# Shaping a minibinder for the phosphocarrier protein NPr

The target, NPr from Alphaproteobacteria: MQDTYSERFEIINEKGLHARAAAKLVETVERYDATAEIFKDGLQACGNSIMGLLMLAASRGTFIDVNTNGNQAKDLSEAIGVLIAARFGEDF

The 87-residue starting binder: SPKIPVEDLSPDEKIFRRIARRLHRHMENFLKDVLKKNPEAAKSPATKEFIKDLKEFKKLLEDNQTDIEELLNRIIALGIQIIKENQ

Structure prediction before any mutation:
Amino acid sequence: MQDTYSERFEIINEKGLHARAAAKLVETVERYDATAEIFKDGLQACGNSIMGLLMLAASRGTFIDVNTNGNQAKDLSEAIGVLIAARFGEDF
Amino acid sequence: SPKIPVEDLSPDEKIFRRIARRLHRHMENFLKDVLKKNPEAAKSPATKEFIKDLKEFKKLLEDNQTDIEELLNRIIALGIQIIKENQ
Repeated sequence: MQDTYSERFEIINEKGLHARAAAKLVETVERYDATAEIFKDGLQACGNSIMGLLMLAASRGTFIDVNTNGNQAKDLSEAIGVLIAARFGEDF
Repeated sequence: SPKIPVEDLSPDEKIFRRIARRLHRHMENFLKDVLKKNPEAAKSPATKEFIKDLKEFKKLLEDNQTDIEELLNRIIALGIQIIKENQ
């Protein structure tokens, strides 16, 4: 049984989805038996594509839509949400 | 800058270093694709600076430097400019 999950997240850290944040997102995605597709303003990136994620230019106060698919699709979506809510581990 | 021993890096710095090496590979492939489609792009100032900065980025990664955000931001901006120039 393969699960599909969709959720929308607000970017809340000061620097947004910059290089260090994108690196943590890629590492998170790669820990799960699932894939992620991330959308912003008509742009699309695979969750394991560092360059794709940077090109989204997801700044603070903007939203991304995340579709996960696979055996751990829900777990991955929740982990992405936790990471974003924790500001990618940044103080601001 | 002198080479930093891996054991002196924080856990977050080790994660960033590992992912940054993959980013370097992606940026090399991006450059390769641009030049394959348009060899004249090699003459562009943006492309020349991208190549120069990418070499410096590789050296900093080899030395386990983690204070590289300014250089990386410049490389990404140059990459966006290169995309616009070759559309």

The site on NPr has a nonpolar middle (A19, A23, I50, M51, L54, M55), bordered by basic R20 and K24 and acidic E27 and E30. The binder meets it mainly with helices 1 and 4. All structures here are predicted, and each verdict on binding is computed from them rather than measured. Each variant is made from the current lead and compared with it.

## Helix 1 and the charged rim

Binder F16 rests against target A19 and R20, and binder R18 forms a salt bridge with target E27. Can F16P+R18I out-bind the starting design?

No, it is predicted to fall short, and no reliable pose emerges. Proline may disturb the helix and isoleucine cannot keep the salt bridge, so either could be responsible.

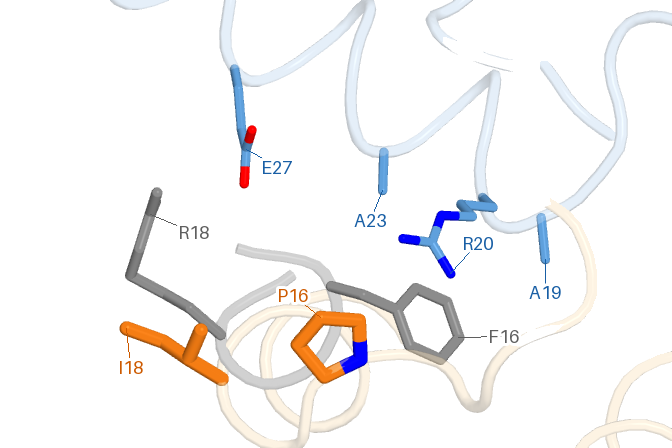
F16P+R18I, with old side chains in gray, new ones in orange, and target A19, R20, A23 and E27 in blue. Each close-up shows one of several predicted models, with close polar atoms joined by dashes; only those that persist from model to model count as bonds in the text.

Binder R22 pairs with target E30, while binder H26 grazes target M51. What verdict would you give R22F+H26L?

Unfavorable: predicted binding drops sharply. The binder's placement is uncertain, though two nonpolar replacements may suit this partly polar edge poorly.

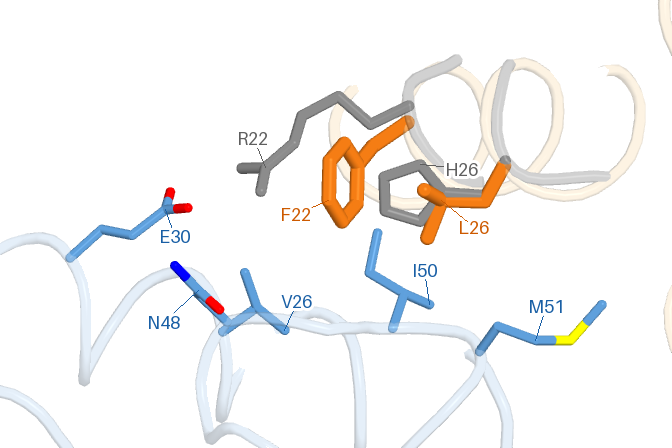
R22F+H26L laid onto the earlier pose, beside target V26, E30, N48, I50 and M51.

Does R22Y alone, replacing that same partner of target E30, compromise recognition?

Yes, predicted recognition suffers, again without a dependable pose. Neither aromatic residue supplies a positive charge, which suggests that the salt bridge matters.

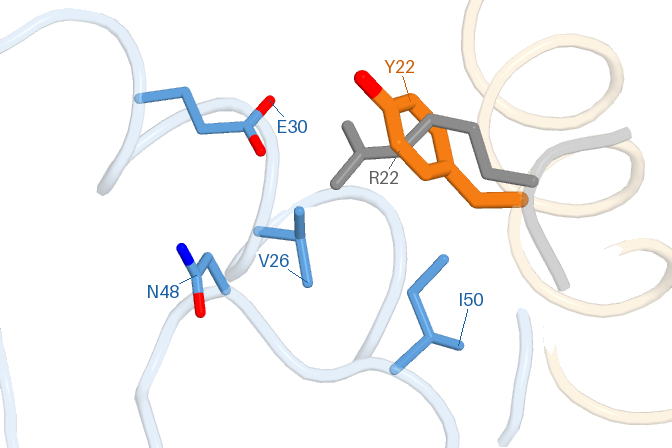
R22Y laid onto the earlier pose, near target V26, E30, N48 and I50.

Binder R18 pairs with target E27, and binder L72, on helix 4, touches target A19. Does R18N+L72M do anything to binding?

Yes, it is expected to weaken it. With no trustworthy pose, the lost charge cannot be separated from the more flexible side chain at 72.

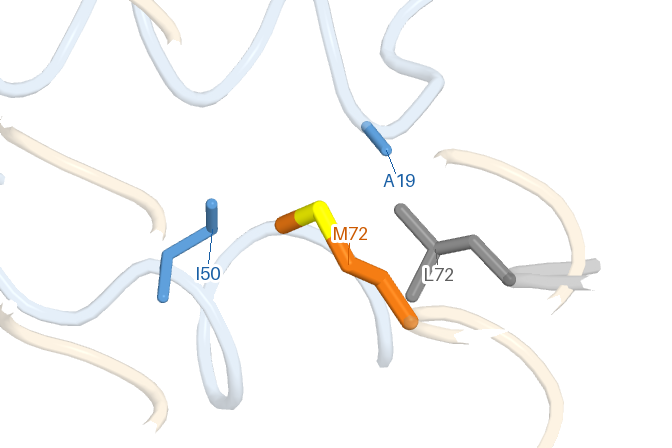
L72M beside target A19 and I50.

Binder D12 forms a salt bridge with target K24. Is binding worse or better with D12A?

Far worse, by prediction. The complex cannot be modelled reliably, but this single change suggests that the charge pair helps position the starting binder.

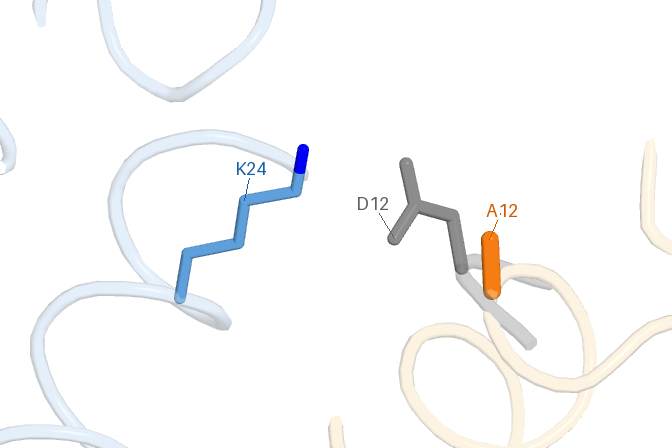
D12A laid onto the earlier pose, with target K24.

Binder I19 lies against target A23 and I50, and binder I83, on helix 4, brushes target M55. Does I19K+I83V strengthen the binder's hold?

No, computed binding gets weaker. There is no reliable pose to explain why, or to show which change is responsible.

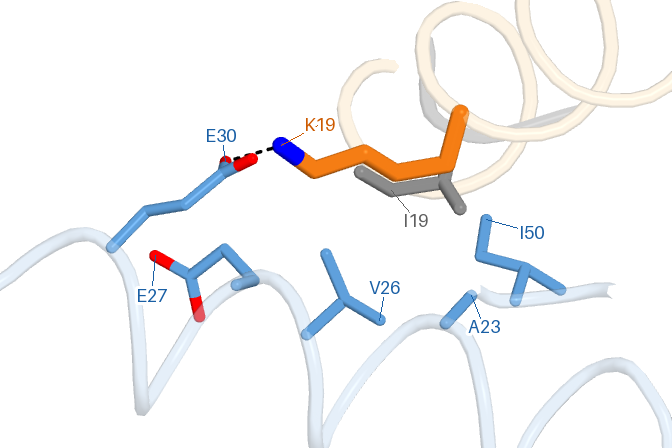
I19K among target A23, V26, E27, E30 and I50.

## Around target A19 and R20

Binder L72 sits against target A19. Can the L72I variant out-bind the current lead, still the starting design?

Yes, by a large predicted margin, and it becomes the current lead. I72 still touches target A19, while binder L23 and F30 gain contact with target M51 and binder E69 hydrogen-bonds to target H18. Branching closer to the backbone may let the whole binder seat more snugly.

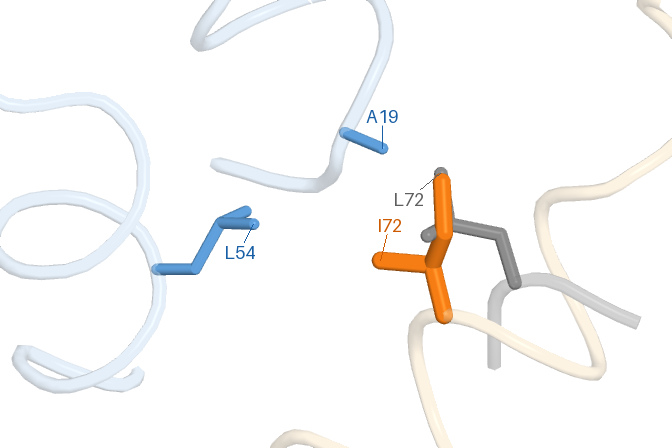
L72I with target A19 and L54.

Binder F16 covers target A19 and R20. What is your verdict on F16E?

Strongly unfavorable for predicted binding. E16 forms a salt bridge with target R20 but leaves A19, and binder I19 loses target I50. A new charge pair apparently cannot replace the ring's nonpolar packing.

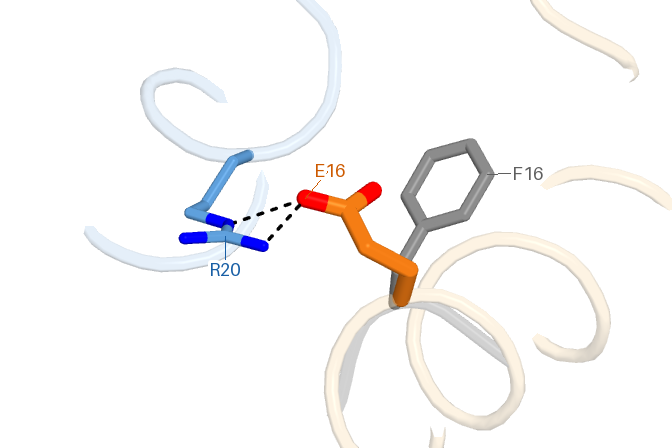
F16E beside target R20, with the old binder laid onto the new pose.

## Helix 1 along the middle of the site

Binder I19 now contacts target A23, V26 and I50, and binder H26 contacts target M51. Does I19K+H26E compromise recognition?

No, predicted recognition improves, and both changes are carried forward. K19 keeps the old contacts and adds a salt bridge with target E27. E26 hydrogen-bonds to target S49 and the backbone of I50 and M51, probably capping the start of a helix, where exposed NH groups welcome a carboxylate. Since I19K also appeared in a losing variant, H26E is the likelier contributor, though neither is tested alone.

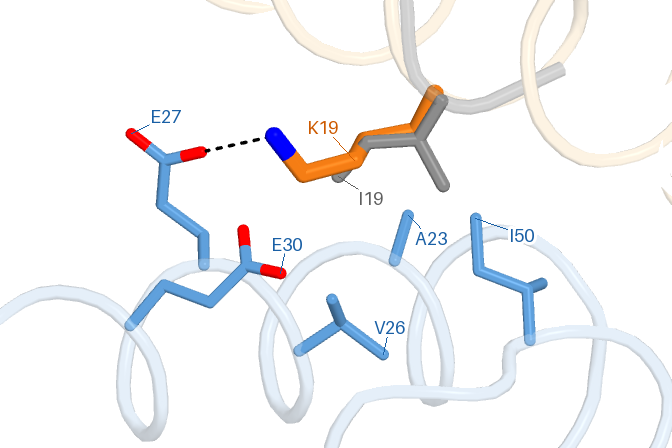
I19K facing target A23, V26, E27, E30 and I50.

Binder F16 meets target A19 and R20, and binder L23 meets target I50, M51 and L54. Does F16Y+L23V affect binding at all?

Yes, it greatly weakens modelled binding. Y16 loses target A19, the shorter V23 no longer reaches target L54, and binder E69 loses its salt bridge with target R20. Both changes look conservative, but together they seem to spoil a close fit.

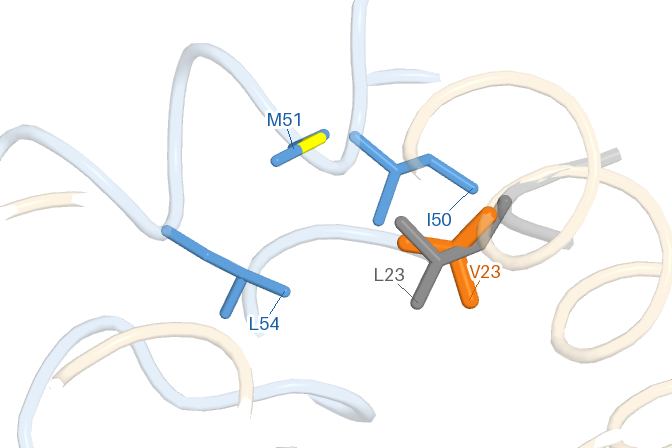
L23V with target I50, M51 and L54.

Binder F30 and, from helix 3, F50 both touch target M51. Is binding worse or better with F30Q+F50I?

Much worse, in the prediction. Q30 still meets target M51, but the binder's new I50 makes no lasting contact, and its E26 loses the hydrogen bond to target S49. Removing both rings probably loosens the enclosure around the methionine.

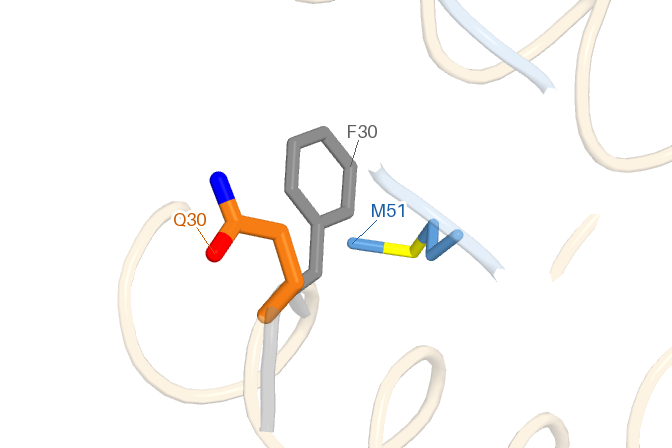
F30Q next to target M51.

Binder I15 only skims target E27, and binder N73, on helix 4, has no persistent target contact. Does I15F+N73A strengthen the hold?

Yes, predicted binding strengthens, and the pair joins the current lead. F15 spreads across target A23, K24 and E27, while binder F30 gains target M55 and binder I76 gains target M51. The ring's wider reach is a plausible cause, although A73, still out of contact, could help by stabilizing its helix.

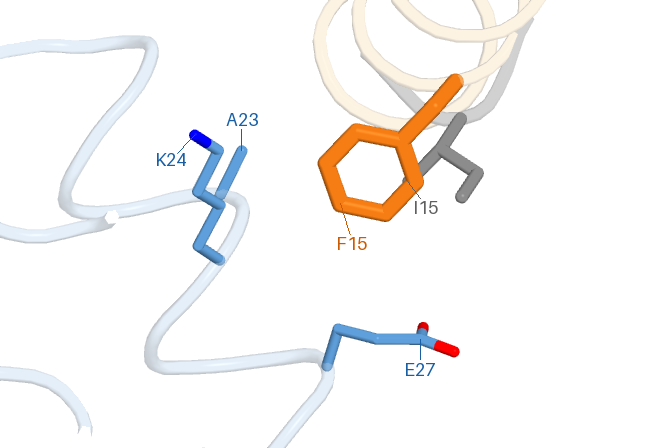
I15F with target A23, K24 and E27.

## Around target M51 and M55

Binder F30 now touches both target methionines, M51 and M55. Can F30K out-bind the current lead?

No, the prediction is a tie, and F30 stays. K30 keeps only target M51, which binder F50 and I76 no longer contact. Lysine's long hydrocarbon stem may stand in for part of the ring.

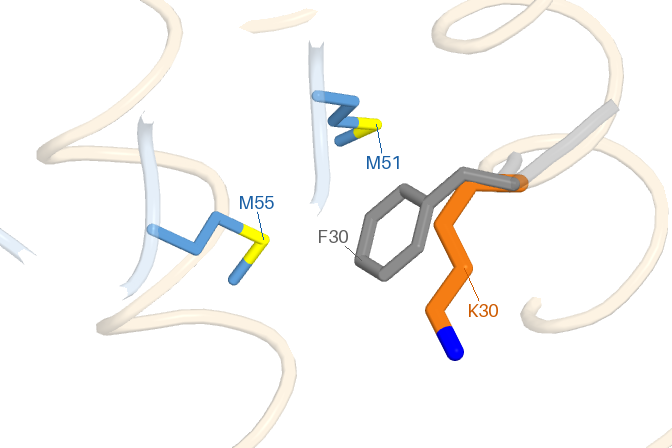
F30K beside target M51 and M55.

Binder E26 hydrogen-bonds to target S49, I50 and M51, and binder M27 leans on target M51. How would you judge E26K+M27W?

Unfavorably: computed binding falls steeply. W27 still touches target M51, but K26 has no stable contact, and binder F15 and K19 lose some packing. Lysine cannot accept the hydrogen bonds that glutamate did, a likely cause, though tryptophan's bulk may contribute.

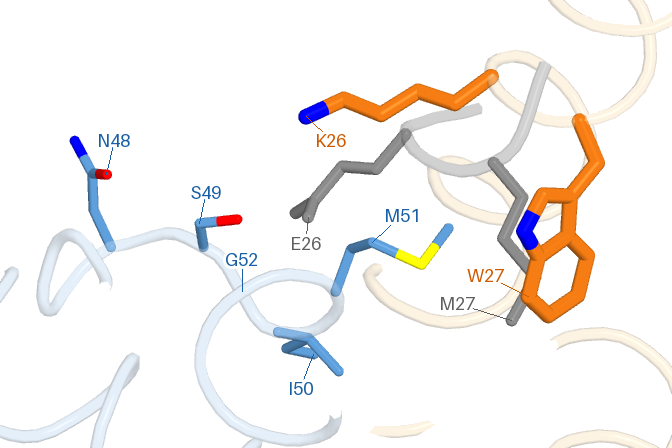
E26K+M27W with target N48, S49, I50, M51 and G52.

Binder K19 touches target A23 and I50 and pairs with E27, while binder G79 hardly reaches target M55. Does K19G+G79V compromise recognition?

No, predicted recognition is about the same, and neither change is kept. G19 gives up the salt bridge and most packing, while V79 settles against target M51 and M55. A gain on helix 4 may offset a loss on helix 1.

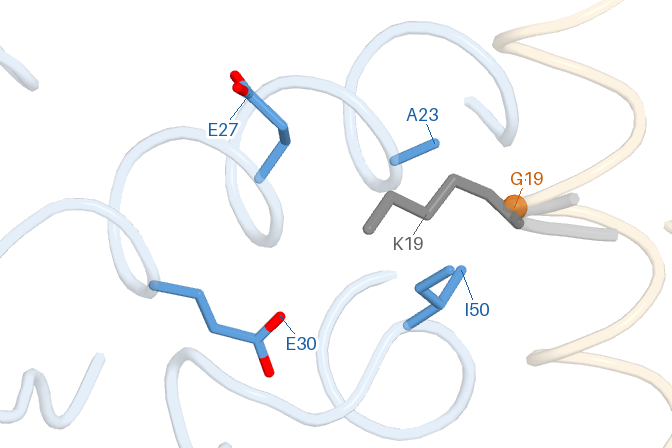
K19G near target A23, E27, E30 and I50.

Binder I83 now rests on target M55. Does I83V alone do anything to binding?

Not really: it is computed to be neutral, and I83 stays. Valine only grazes target M55, suggesting that this peripheral contact contributes little.

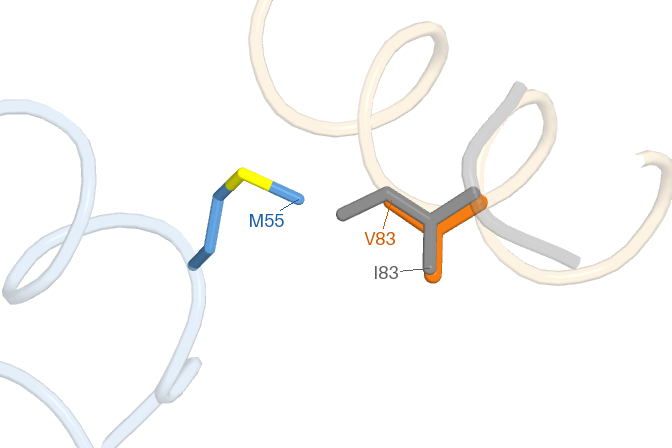
I83V beside target M55.

Binder K19 still spans target A23, E27 and I50, and binder G79 just brushes target M55. Is binding worse or better with K19Y+G79A?

Neither, by prediction, so the current lead stands. Y19 keeps those contacts and adds target V26, while A79 lightly touches target M51. The extra packing may compensate for the lost salt bridge.

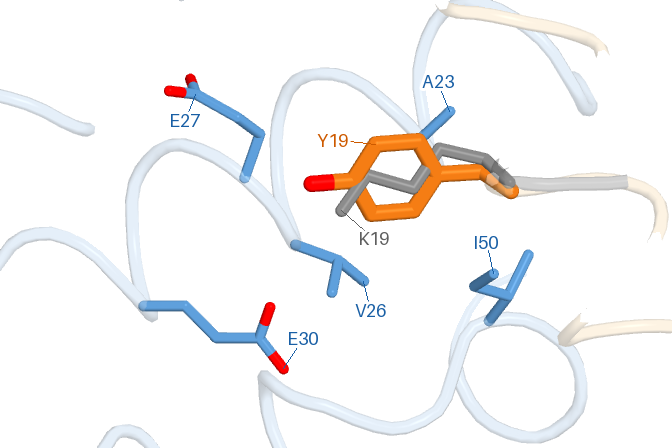
K19Y among target A23, V26, E27, E30 and I50.

## The whole interface

The best design carries I15F+I19K+H26E+L72I+N73A and is predicted to bind far better than the start, with a confidently modelled interface.

Its sequence: SPKIPVEDLSPDEKFFRRKARRLHREMENFLKDVLKKNPEAAKSPATKEFIKDLKEFKKLLEDNQTDIEELIARIIALGIQIIKENQ

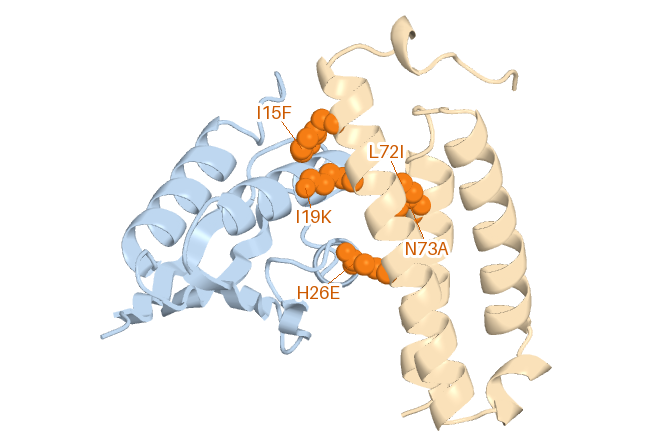
The final complex, with the target in pale blue, the binder in pale orange and side chains that differ from the start as orange spheres.

What does NPr want from a binder?

The predictions favor closely fitted nonpolar side chains over the middle of the site. Binder F16 and I72 cover target A19, with isoleucine at 72 the one gain traced to a single change. Binder L23, M27, F30, F50, I76 and I80 cover the patch formed by target I50, M51, L54 and M55, and binder F15 extends the packing toward target K24.

At the edges, they favor matched polar groups: binder E26 at target S49 and the adjoining backbone, binder R22 opposite target E30, and binder E69 at target H18 and R20. Binder D12 matters in the starting design, although its salt bridge is not among the final contacts.

Binder positions 19, 30, 79 and 83 tolerate some variation, at least in the combinations tried. The predictions argue against removing the charge at 12 or 22 and against glutamate at 16. From paired changes, they also discourage reversing the charge at 26 while enlarging 27, shortening L23 alongside tyrosine at 16, and removing both binder rings around target M51.